# Designing a minibinder for ribosomal protein bS6

How do you cover an oily patch that has charges all around it? That is the problem posed by this site on small ribosomal subunit protein bS6, from the Bacteroidota/Chlorobiota group, where nonpolar side chains share a β-sheet with glutamates and arginines. Burying the former is favorable, but the latter need water or a polar partner.

Target sequence: MIHTRIYESVIILNATLEDVQIDAEVEKIKDFLQKNGAEVRAVEKWGRRRLAYAIKKKNNGFYVLYEFKAPGDVIAKLERQYHLNENIIRFLTIELDKKALKAKEVGHKMPGSEPPQQPAAAPAADAKGGTK

Starting minibinder, 87 residues: SERVFRRAFGEIPLSEEERRKLRKIFRRKVRILRRKGNRFLAPDEGRKEVLDRFAARVRKEGISRVEDIASQMELYILLFARQRERQ

Predicted starting complex, target first:
């Protein structure tokens, strides 16, 4: 008997990783989920953010959200992989309850995602230090 | 409020300084999410629910270090509030 449930899992990656390394870490977790029978429904890169509480002298982290459907035994395997990964400094996984499942089926994706629409540095390359 | 926070975390062994820091983080994250339109966190019932559930998770999982609690509280508020916004 295989019961699948919908989960949201957020990880915080070491912010000192370069973007290429971040992308590799993101894909590694996605591949792990798929290899273990999960249906990955969304991967959201929330970007570099100041940590709410410093972790091992780190003040910043790169946040990634995964939304996926999987059997519950995948969660223990996933979090073991998180624990073994030195680049993942924190994580949290929660299961969506039955009310949230209905809401997502009706309202398509949940709107609370933190889009990285603003560049971390809105470049002031044209700062109008000139005339006018 | 302080009373809601203290009741939820009263049985977790934290110093007063640690409790104060966690409460500040909670209030800041709630304020940010409310400015983005989250309605679940507006009433005291929503804030009480998220704190009670998170504190229960902390006890069940044996999370003991304040920095772990603080970082997980932030993540929990983000995820749980997303999940409950349609309520």
């Amino acid at each position: 008997m295989i019961h699948t449930r919908i989960y949201e899992s957020v990880i915080i990656l070491n912010a000192t990783l370069e973007d290429v390394q971040i992308d590799a870490e993101v894909e590694k977790i996605k591949d792990f989920l798929q290899k273990n029978g999960a249906e990955v429904r969304a991967v959201e890169k929330w970007g570099r953010r100041r940590l709410a509480y410093a972790i091992k002298k780190k003040n910043n982290g790169f946040y990634v959200l995964y939304e996926f459907k999987a059997p519950g035994d995948v969660i223990a395997k996933l979090e073991r992989q998180y624990h073994l990964n030195e680049n993942i400094i924190r994580f949290l996984t929660i299961e969506l309850d039955k009310k949230a499942l209905k809401a997502k089926e009706v309202g398509h994706k949940m709107p609370g995602s933190e889009p990285p629409q603003q560049p971390a540095a809105a470049p002031a390359a044209d700062a109008k230090g000139g005339t006018k | 409020s302080e009373r809601v926070f203290r009741r939820a975390f009263g049985e977790i062994p934290l110093s007063e300084e640690e409790r104060r820091k966690l409460r500040k983080i909670f209030r800041r994250k709630v304020r940010i999410l409310r400015r983005k339109g989250n309605r679940f966190l507006a009433p005291d019932e929503g804030r009480k629910e998220v704190l009670d559930r998170f504190a229960a998770r902390v006890r069940k999982e044996g999370i003991s270090r304040v920095e772990d609690i603080a970082s997980q509280m932030e993540l929990y508020i983000l995820l749980f509030a997303r999940q409950r916004e349609r309520q």

Every structure and outcome described here is computed, and none is measured. Each step makes several binder edits to the best design so far, called the template, and is compared with it. At the outset, the binder lays helix 5 across the sheet.

## Helix 5 and the sheet

What happens with Glu67Arg, Leu79Val and Arg84Lys? In the binder, Glu67 lies against target Tyr53, Leu79 covers target Glu8, Val10, Leu92 and Ile94, and Arg84 pairs with target Asp97. Predicted affinity falls sharply, and the complex cannot be modelled reliably. Valine is shorter than leucine and less suited to a helix, so it may cover the sheet poorly, though the other edits could contribute.

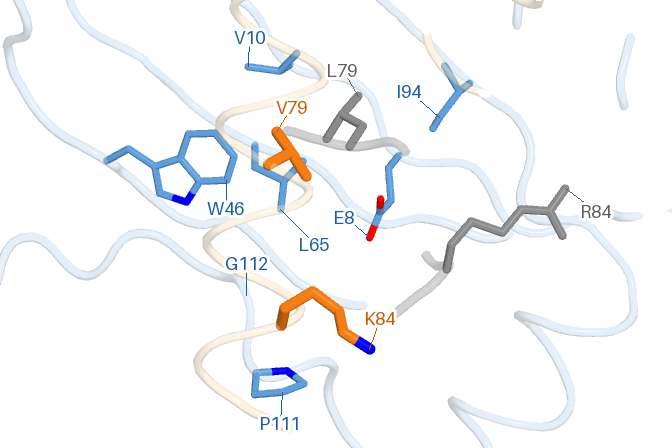
Leu79Val and Arg84Lys overlaid on the template's pose near target Val10 and Ile94, with old side chains gray, new ones orange and target residues blue. Only one of the repeated predictions is pictured each time, with dashes for its possible hydrogen bonds; a bond that most other predictions lack is treated as absent in the text.

How about Arg57Leu, Glu85Ala and Arg86Phe? Only the arginine at 57 has steady contacts, resting on target Leu92 and hydrogen-bonding to the backbone of target Thr93. Predicted affinity stays about level, and the template stands. In a shifted pose, the new leucine grazes target Leu92 and the phenylalanine grazes target Ala103. The lost hydrogen bond seems dispensable, or is compensated.

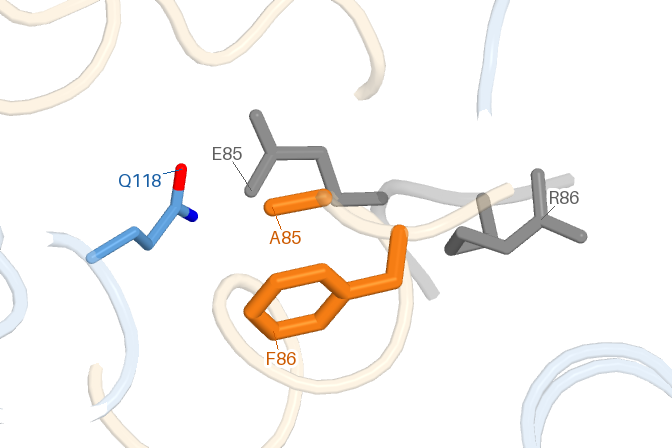
Arg86Phe and Glu85Ala near target Gln118, with the old binder overlaid on the new pose.

What do you expect of Glu74Arg, Tyr76His and Glu85Asp? The binder's Glu74 touches target Ala52 and hydrogen-bonds to target Tyr63, its Tyr76 covers target Leu92 and Ile94, and its Glu85 is free. The variant underperforms badly in silico, with no dependable pose. Reversing a charge and putting a smaller, more polar ring on the nonpolar patch are both plausible causes.

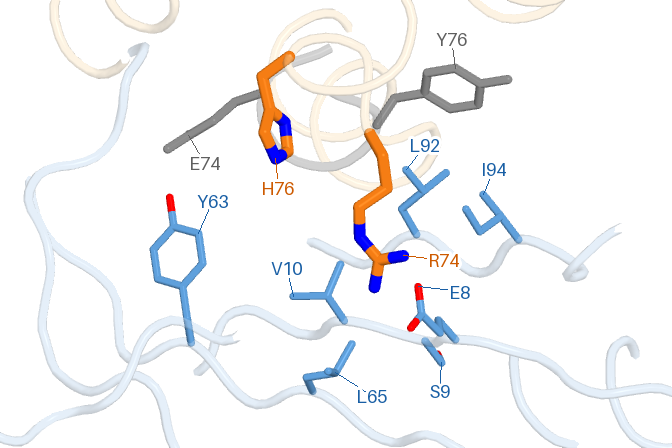
Glu74Arg and Tyr76His overlaid on the template's pose near target Tyr63, Leu92 and Ile94.

Where do Leu33Asn, Leu78Arg and Arg86Trp lead? Of the residues replaced, only Leu78 holds a steady contact, on target Trp46. Predicted affinity drops steeply, and again the binder's placement is uncertain. Arginine may be a poor substitute for leucine against that ring, while asparagine could weaken binder helix 2.

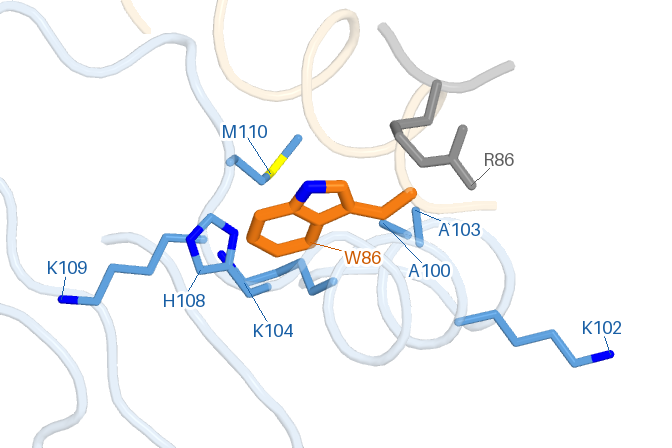
Arg86Trp overlaid on the template's pose near target Ala103 and Lys104.

## The Tyr53 loop and the sheet beside it

What follows from Pro43Ser, Ala70Leu and Ala81Val? The alanine at 70 meets target Tyr53, while the other two positions have no steady partner. Predicted affinity rises, and this variant becomes the template, carrying all three edits. The pose shifts, and binder Gln72 loses its hydrogen bond to the backbone of target Phe91. Only the new leucine touches the target, still at Tyr53. It probably covers more of the ring than alanine can, though its effect is not isolated.

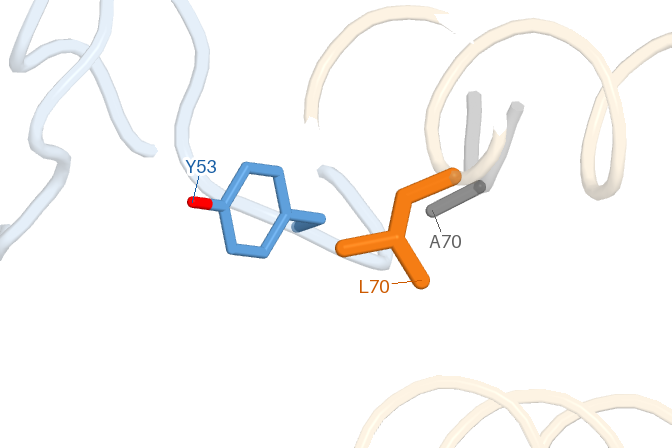
Ala70Leu beside target Tyr53.

Now what about Arg28Leu, Leu70Glu and Gln83Glu? The binder's Arg28 brushes target Ala52, its Leu70 sits on target Tyr53, and its Gln83 on target Leu96 and Ala100. This combination underperforms in silico. Position 28 loses contact, glutamate at 70 only skims the tyrosine, and glutamate at 83 approaches target Glu8. Lost packing and charge repulsion probably add up.

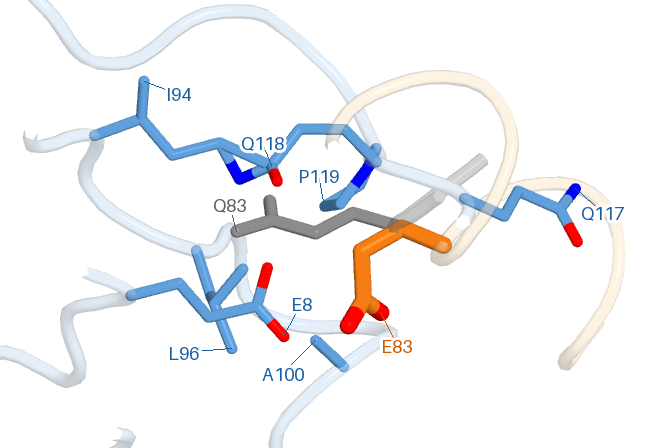
Gln83Glu near target Glu8, Leu96 and Ala100.

How do Ile25Phe, Tyr76Ile and Arg86Thr fare? The isoleucine just reaches target Ala52 and Tyr53, the tyrosine covers target Leu92 and Ile94, and the arginine now rests on target Ala103. Predicted affinity falls. Phenylalanine settles on Ala52, but the new isoleucine keeps only Leu92 and threonine hardly reaches Ala103. In the shifted pose, binder Leu75 leaves target Tyr63 and binder Glu49 nears target Asp97, which may outweigh new contacts elsewhere.

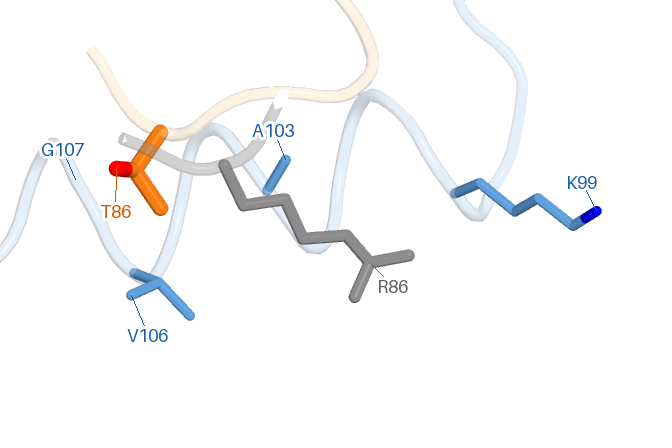
Arg86Thr near target Lys99 and Ala103.

What would Glu67Phe, Gln72Trp and Leu79Asp do? The glutamate lightly touches target Tyr53, the glutamine skims target Phe91 and Leu92, and the leucine covers target Val10, Leu92 and Ile94. Predicted affinity plunges, and no trustworthy pose emerges. Aspartate is the likeliest cause, since it would bring a charge onto nonpolar surface close to the acidic target Glu8.

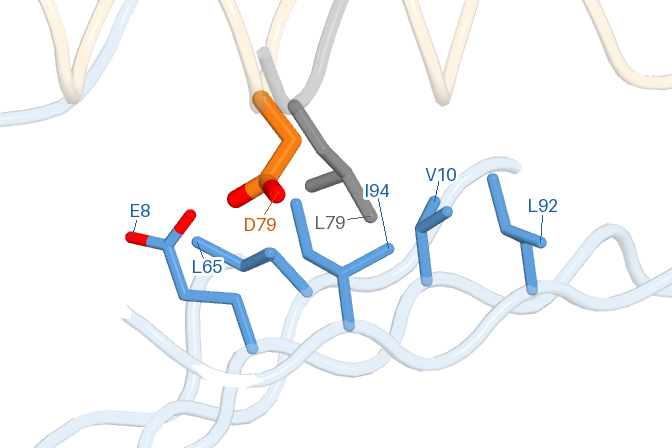
Leu79Asp overlaid on the template's pose near target Glu8, Val10, Leu92 and Ile94.

And Arg65Gln, Leu70Tyr and Leu75Val? The binder's Arg65 is free, its Leu70 lies on target Tyr53, and its Leu75 nestles among target Val10, Ile12, Tyr63, Arg90, Phe91 and Leu92. The variant underperforms by a wide margin in silico. Tyrosine keeps the contact at 70, but valine retains only Val10 and Leu92, apparently too short to fill the hollow.

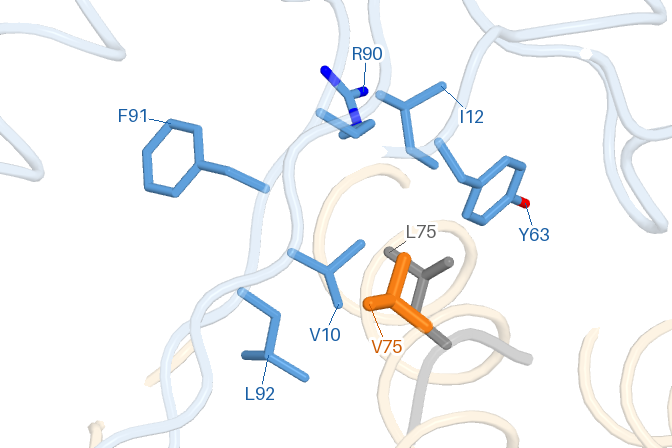
Leu75Val among target Val10, Ile12, Tyr63, Arg90, Phe91 and Leu92.

## The periphery of the interface

What comes of Arg28Glu, Ile63Val and Glu85Asp? The arginine grazes target Ala52, and the others make no lasting contact. Predicted affinity declines. The pose moves and none of the new side chains holds onto the target, so the contacts offer little explanation.

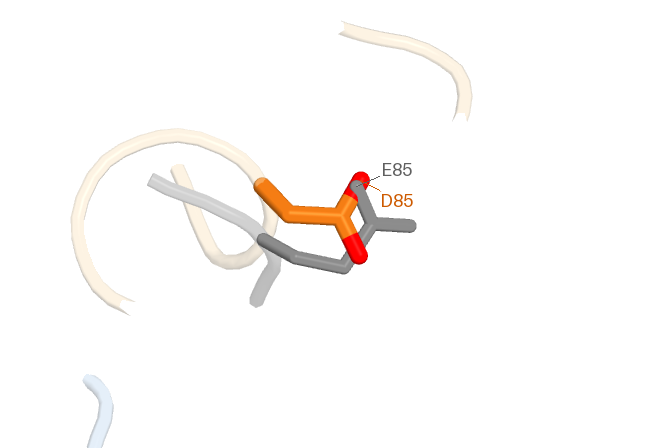
Glu85Asp, with no target residue close enough to draw.

What about Ala8Val, Ala42Arg and Val58Ala, in binder helices 1, 3 and 4? None of the old residues touches the target steadily. This variant strongly outperforms the template in silico and replaces it, with all three edits carried forward.

The valine at 8 now packs against target Leu92, while positions 42 and 58 still lack steady contacts. As the pose shifts, binder Arg7 gains a salt bridge to target Glu79 and a hydrogen bond to the backbone of target Thr93. There are apparent costs: binder Glu11 nears that same glutamate, binder Tyr76 leaves target Leu92, and binder Glu74 loosens from target Tyr63. Bringing helix 1 into the interface plausibly explains the gain, but no single edit can claim it.

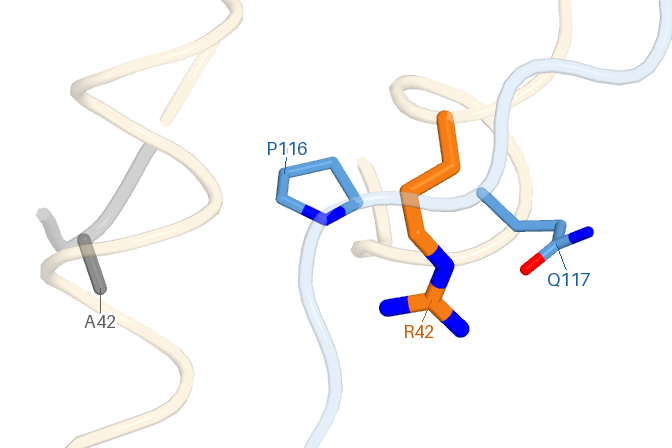
Ala42Arg near target Pro116 and Gln117, with the old binder overlaid on the new pose.

How does this template respond to Leu70Phe, Glu74Lys and Arg86Trp? The leucine sits on target Tyr53, the glutamate brushes target Ala52 and Tyr63, and the arginine lies against the similarly charged target Lys104. Predicted affinity goes down. Phenylalanine reaches Ala52 as well as Tyr53, lysine grazes target Arg50, and tryptophan rests on Lys104 without repulsion. However, binder Leu51 and Asp52 both lose hold of target Tyr53, perhaps because the larger ring displaces helix 4.

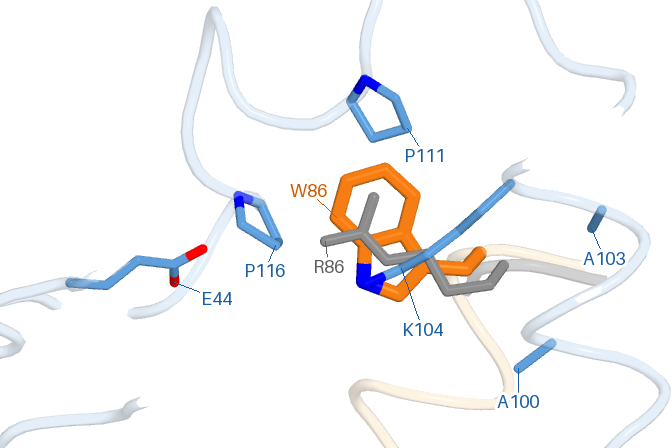
Arg86Trp near target Ala103 and Lys104.

## The sheet's center and its charged border

What is the effect of Glu11Ile, Leu70Ile and Leu75Tyr? The glutamate hydrogen-bonds to target His83 close to target Glu79, the leucine at 70 meets target Tyr53, and the one at 75 fills the hollow around target Val10 and Ile12. Predicted affinity falls a long way. Position 11 loses contact, while 70 keeps its partner. The new tyrosine leaves Val10, Tyr63 and Phe91, reaching toward target Leu51 and hydrogen-bonding to target Asn59. Binder Leu78 also comes off target Trp46, suggesting that the bulky ring unseats helix 5.

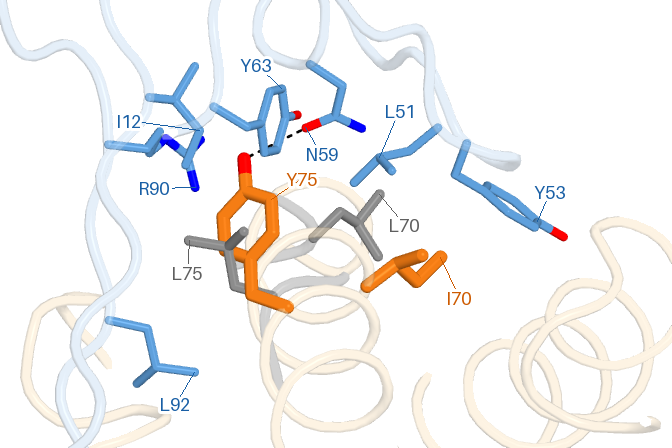
Leu75Tyr and Leu70Ile near target Ile12, Tyr53, Asn59 and Tyr63.

What should we expect from Gln72Arg, Leu78Ile and Leu79Met? The glutamine rests on target Arg90 and again bonds to the backbone of target Phe91. Binder Leu78 spans target Trp46 and Tyr63, and binder Leu79 covers target Val10, Leu92 and Ile94. In silico, the variant underperforms heavily. Methionine keeps its partners and adds target Glu8, but isoleucine loses Tyr63, and arginine trades the hydrogen bond for a like charge beside Arg90. Both repulsion and altered shape may matter.

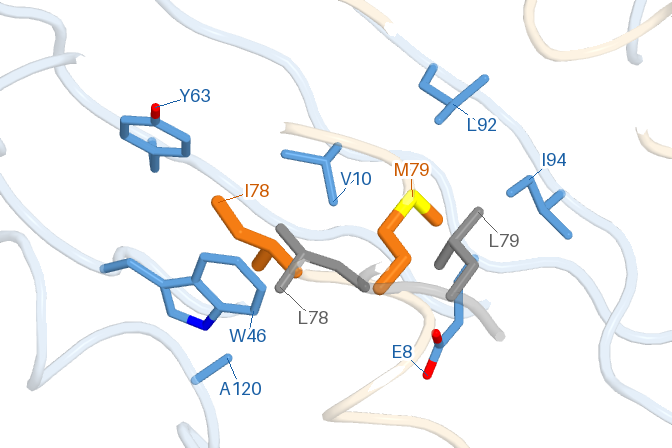
Leu79Met and Leu78Ile near target Val10, Trp46, Tyr63 and Ile94.

Where do Arg3Leu, Val8Phe and Arg82Glu take us? The binder's Arg3 skims target Glu95, and its Val8 sits on target Leu92. Its Arg82 lies over target Trp46 and Leu65 and forms salt bridges with target Glu8, Glu44 and Glu67. Predicted affinity drops sharply, with no reliable model of the complex. A glutamate facing that acidic cluster should be repelled, and phenylalanine may crowd the space that valine fits.

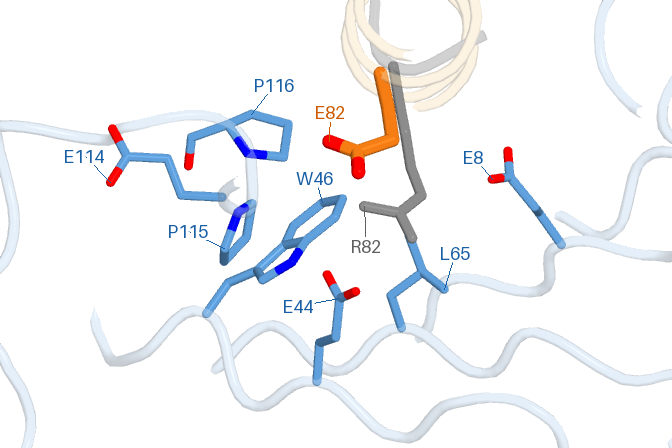
Arg82Glu overlaid on the template's pose near target Glu8, Glu44 and Trp46.

How about Glu67Ser, Gln72Met and Leu75Arg? The glutamate grazes target Ala54, the glutamine engages target Arg90 and Phe91, and the leucine occupies the hollow. The result is a large fall in predicted affinity. Serine keeps the faint contact, but methionine cannot make glutamine's hydrogen bond. The new arginine gives up target Val10 and Tyr63 and puts its charge beside target Arg90, a likely double penalty.

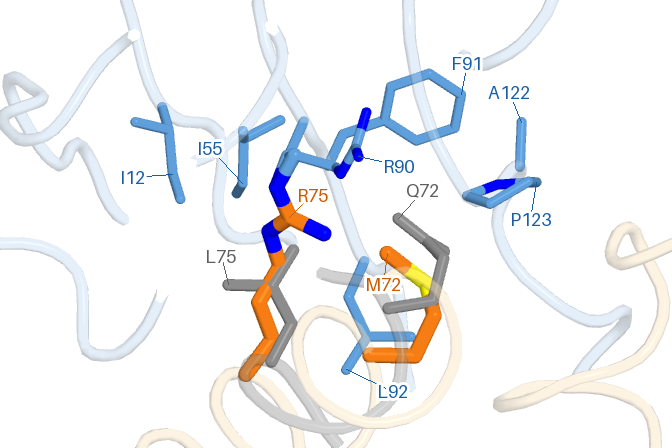
Leu75Arg and Gln72Met near target Ile12, Arg90, Phe91 and Leu92.

What happens with Arg3Asp, Glu74Met and Leu79Arg? The arginine brushes target Glu95, the glutamate brushes target Ala52 and Tyr63, and the leucine covers target Val10, Leu92 and Ile94. This variant greatly underperforms in silico. Aspartate makes no steady contact, and methionine packs on Ala52. The new arginine pairs with target Glu8 but abandons Val10 and Leu92, while binder Leu78 loses target Trp46. The salt bridge apparently cannot repay the lost nonpolar packing.

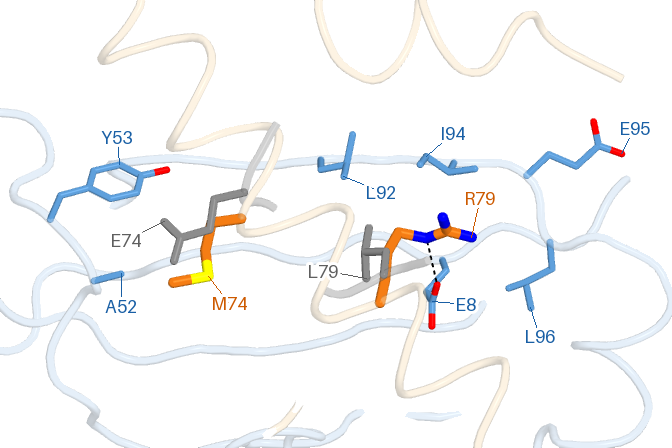
Leu79Arg and Glu74Met near target Glu8, Ala52, Leu92 and Ile94.

What do Glu11Thr, Gln83Tyr and Glu85Asn bring? The binder's Glu11 bonds to target His83 near target Glu79, its Gln83 touches target Leu96, and its Glu85 is free. Predicted affinity falls steeply. Threonine moves onto target Phe91, shedding both the repulsion and the hydrogen bond, while tyrosine stays on Leu96. Binder Leu51 loses target Tyr53, and binder Arg82 no longer packs against target Glu8. These losses may contribute, but they do not clearly explain so large a drop.

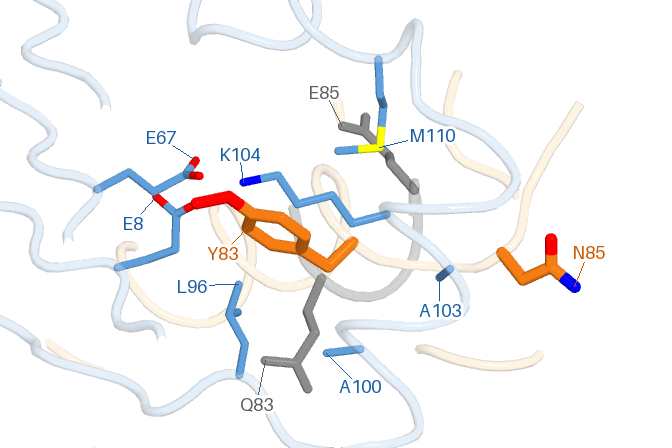
Gln83Tyr and Glu85Asn near target Glu8, Leu96 and Ala100.

## The whole interface

The best design carries Ala8Val, Ala42Arg, Pro43Ser, Val58Ala, Ala70Leu and Ala81Val. Its predicted affinity is far above that of the starting design, and its interface is modelled with confidence.

Its sequence: SERVFRRVFGEIPLSEEERRKLRKIFRRKVRILRRKGNRFLRSDEGRKEVLDRFAARARKEGISRVEDILSQMELYILLFVRQRERQ

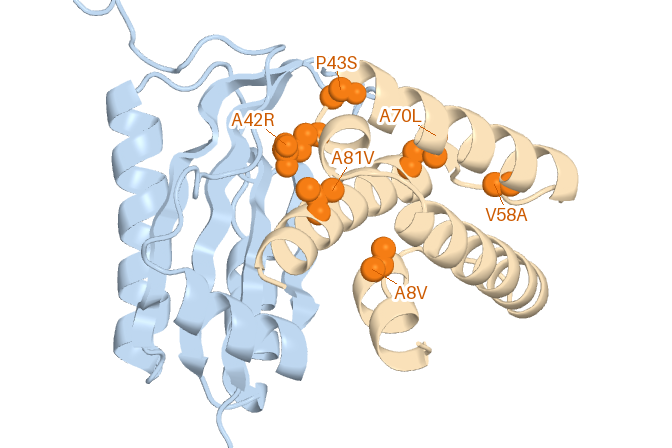
The whole final complex, target pale blue and binder pale orange, with side chains that differ from the start as orange spheres.

So what does this target want? Because the edits come in groups, each preference is an inference. The predictions favor binder leucines at 75, 78 and 79, covering the sheet from target Trp46 and Tyr63 across Val10 and Ile12 to Leu92 and Ile94. Beside them, they favor medium-sized nonpolar side chains: leucine at 70 against target Tyr53, which binder Leu51 and Asp52 also engage, and valine at 8 against target Leu92.

At the border, they favor matched polar partners. Binder Arg82 faces target Glu8, Glu44 and Glu67, binder Arg7 pairs with target Glu79, and binder Asp44 with target Arg49. Binder Ser71 and Gln72 hydrogen-bond to target Arg90 and the Phe91 backbone, and binder Glu11 to target His83.

The predictions argue against charging, shortening or reshaping the three central leucines, and against aromatic bulk at binder positions 8, 70 and 75. They also disfavor acids at 82 or 83 near target Glu8, and arginines at 72 or 75 beside target Arg90. A new salt bridge or hydrogen bond looks like a poor trade when it costs packing on the sheet.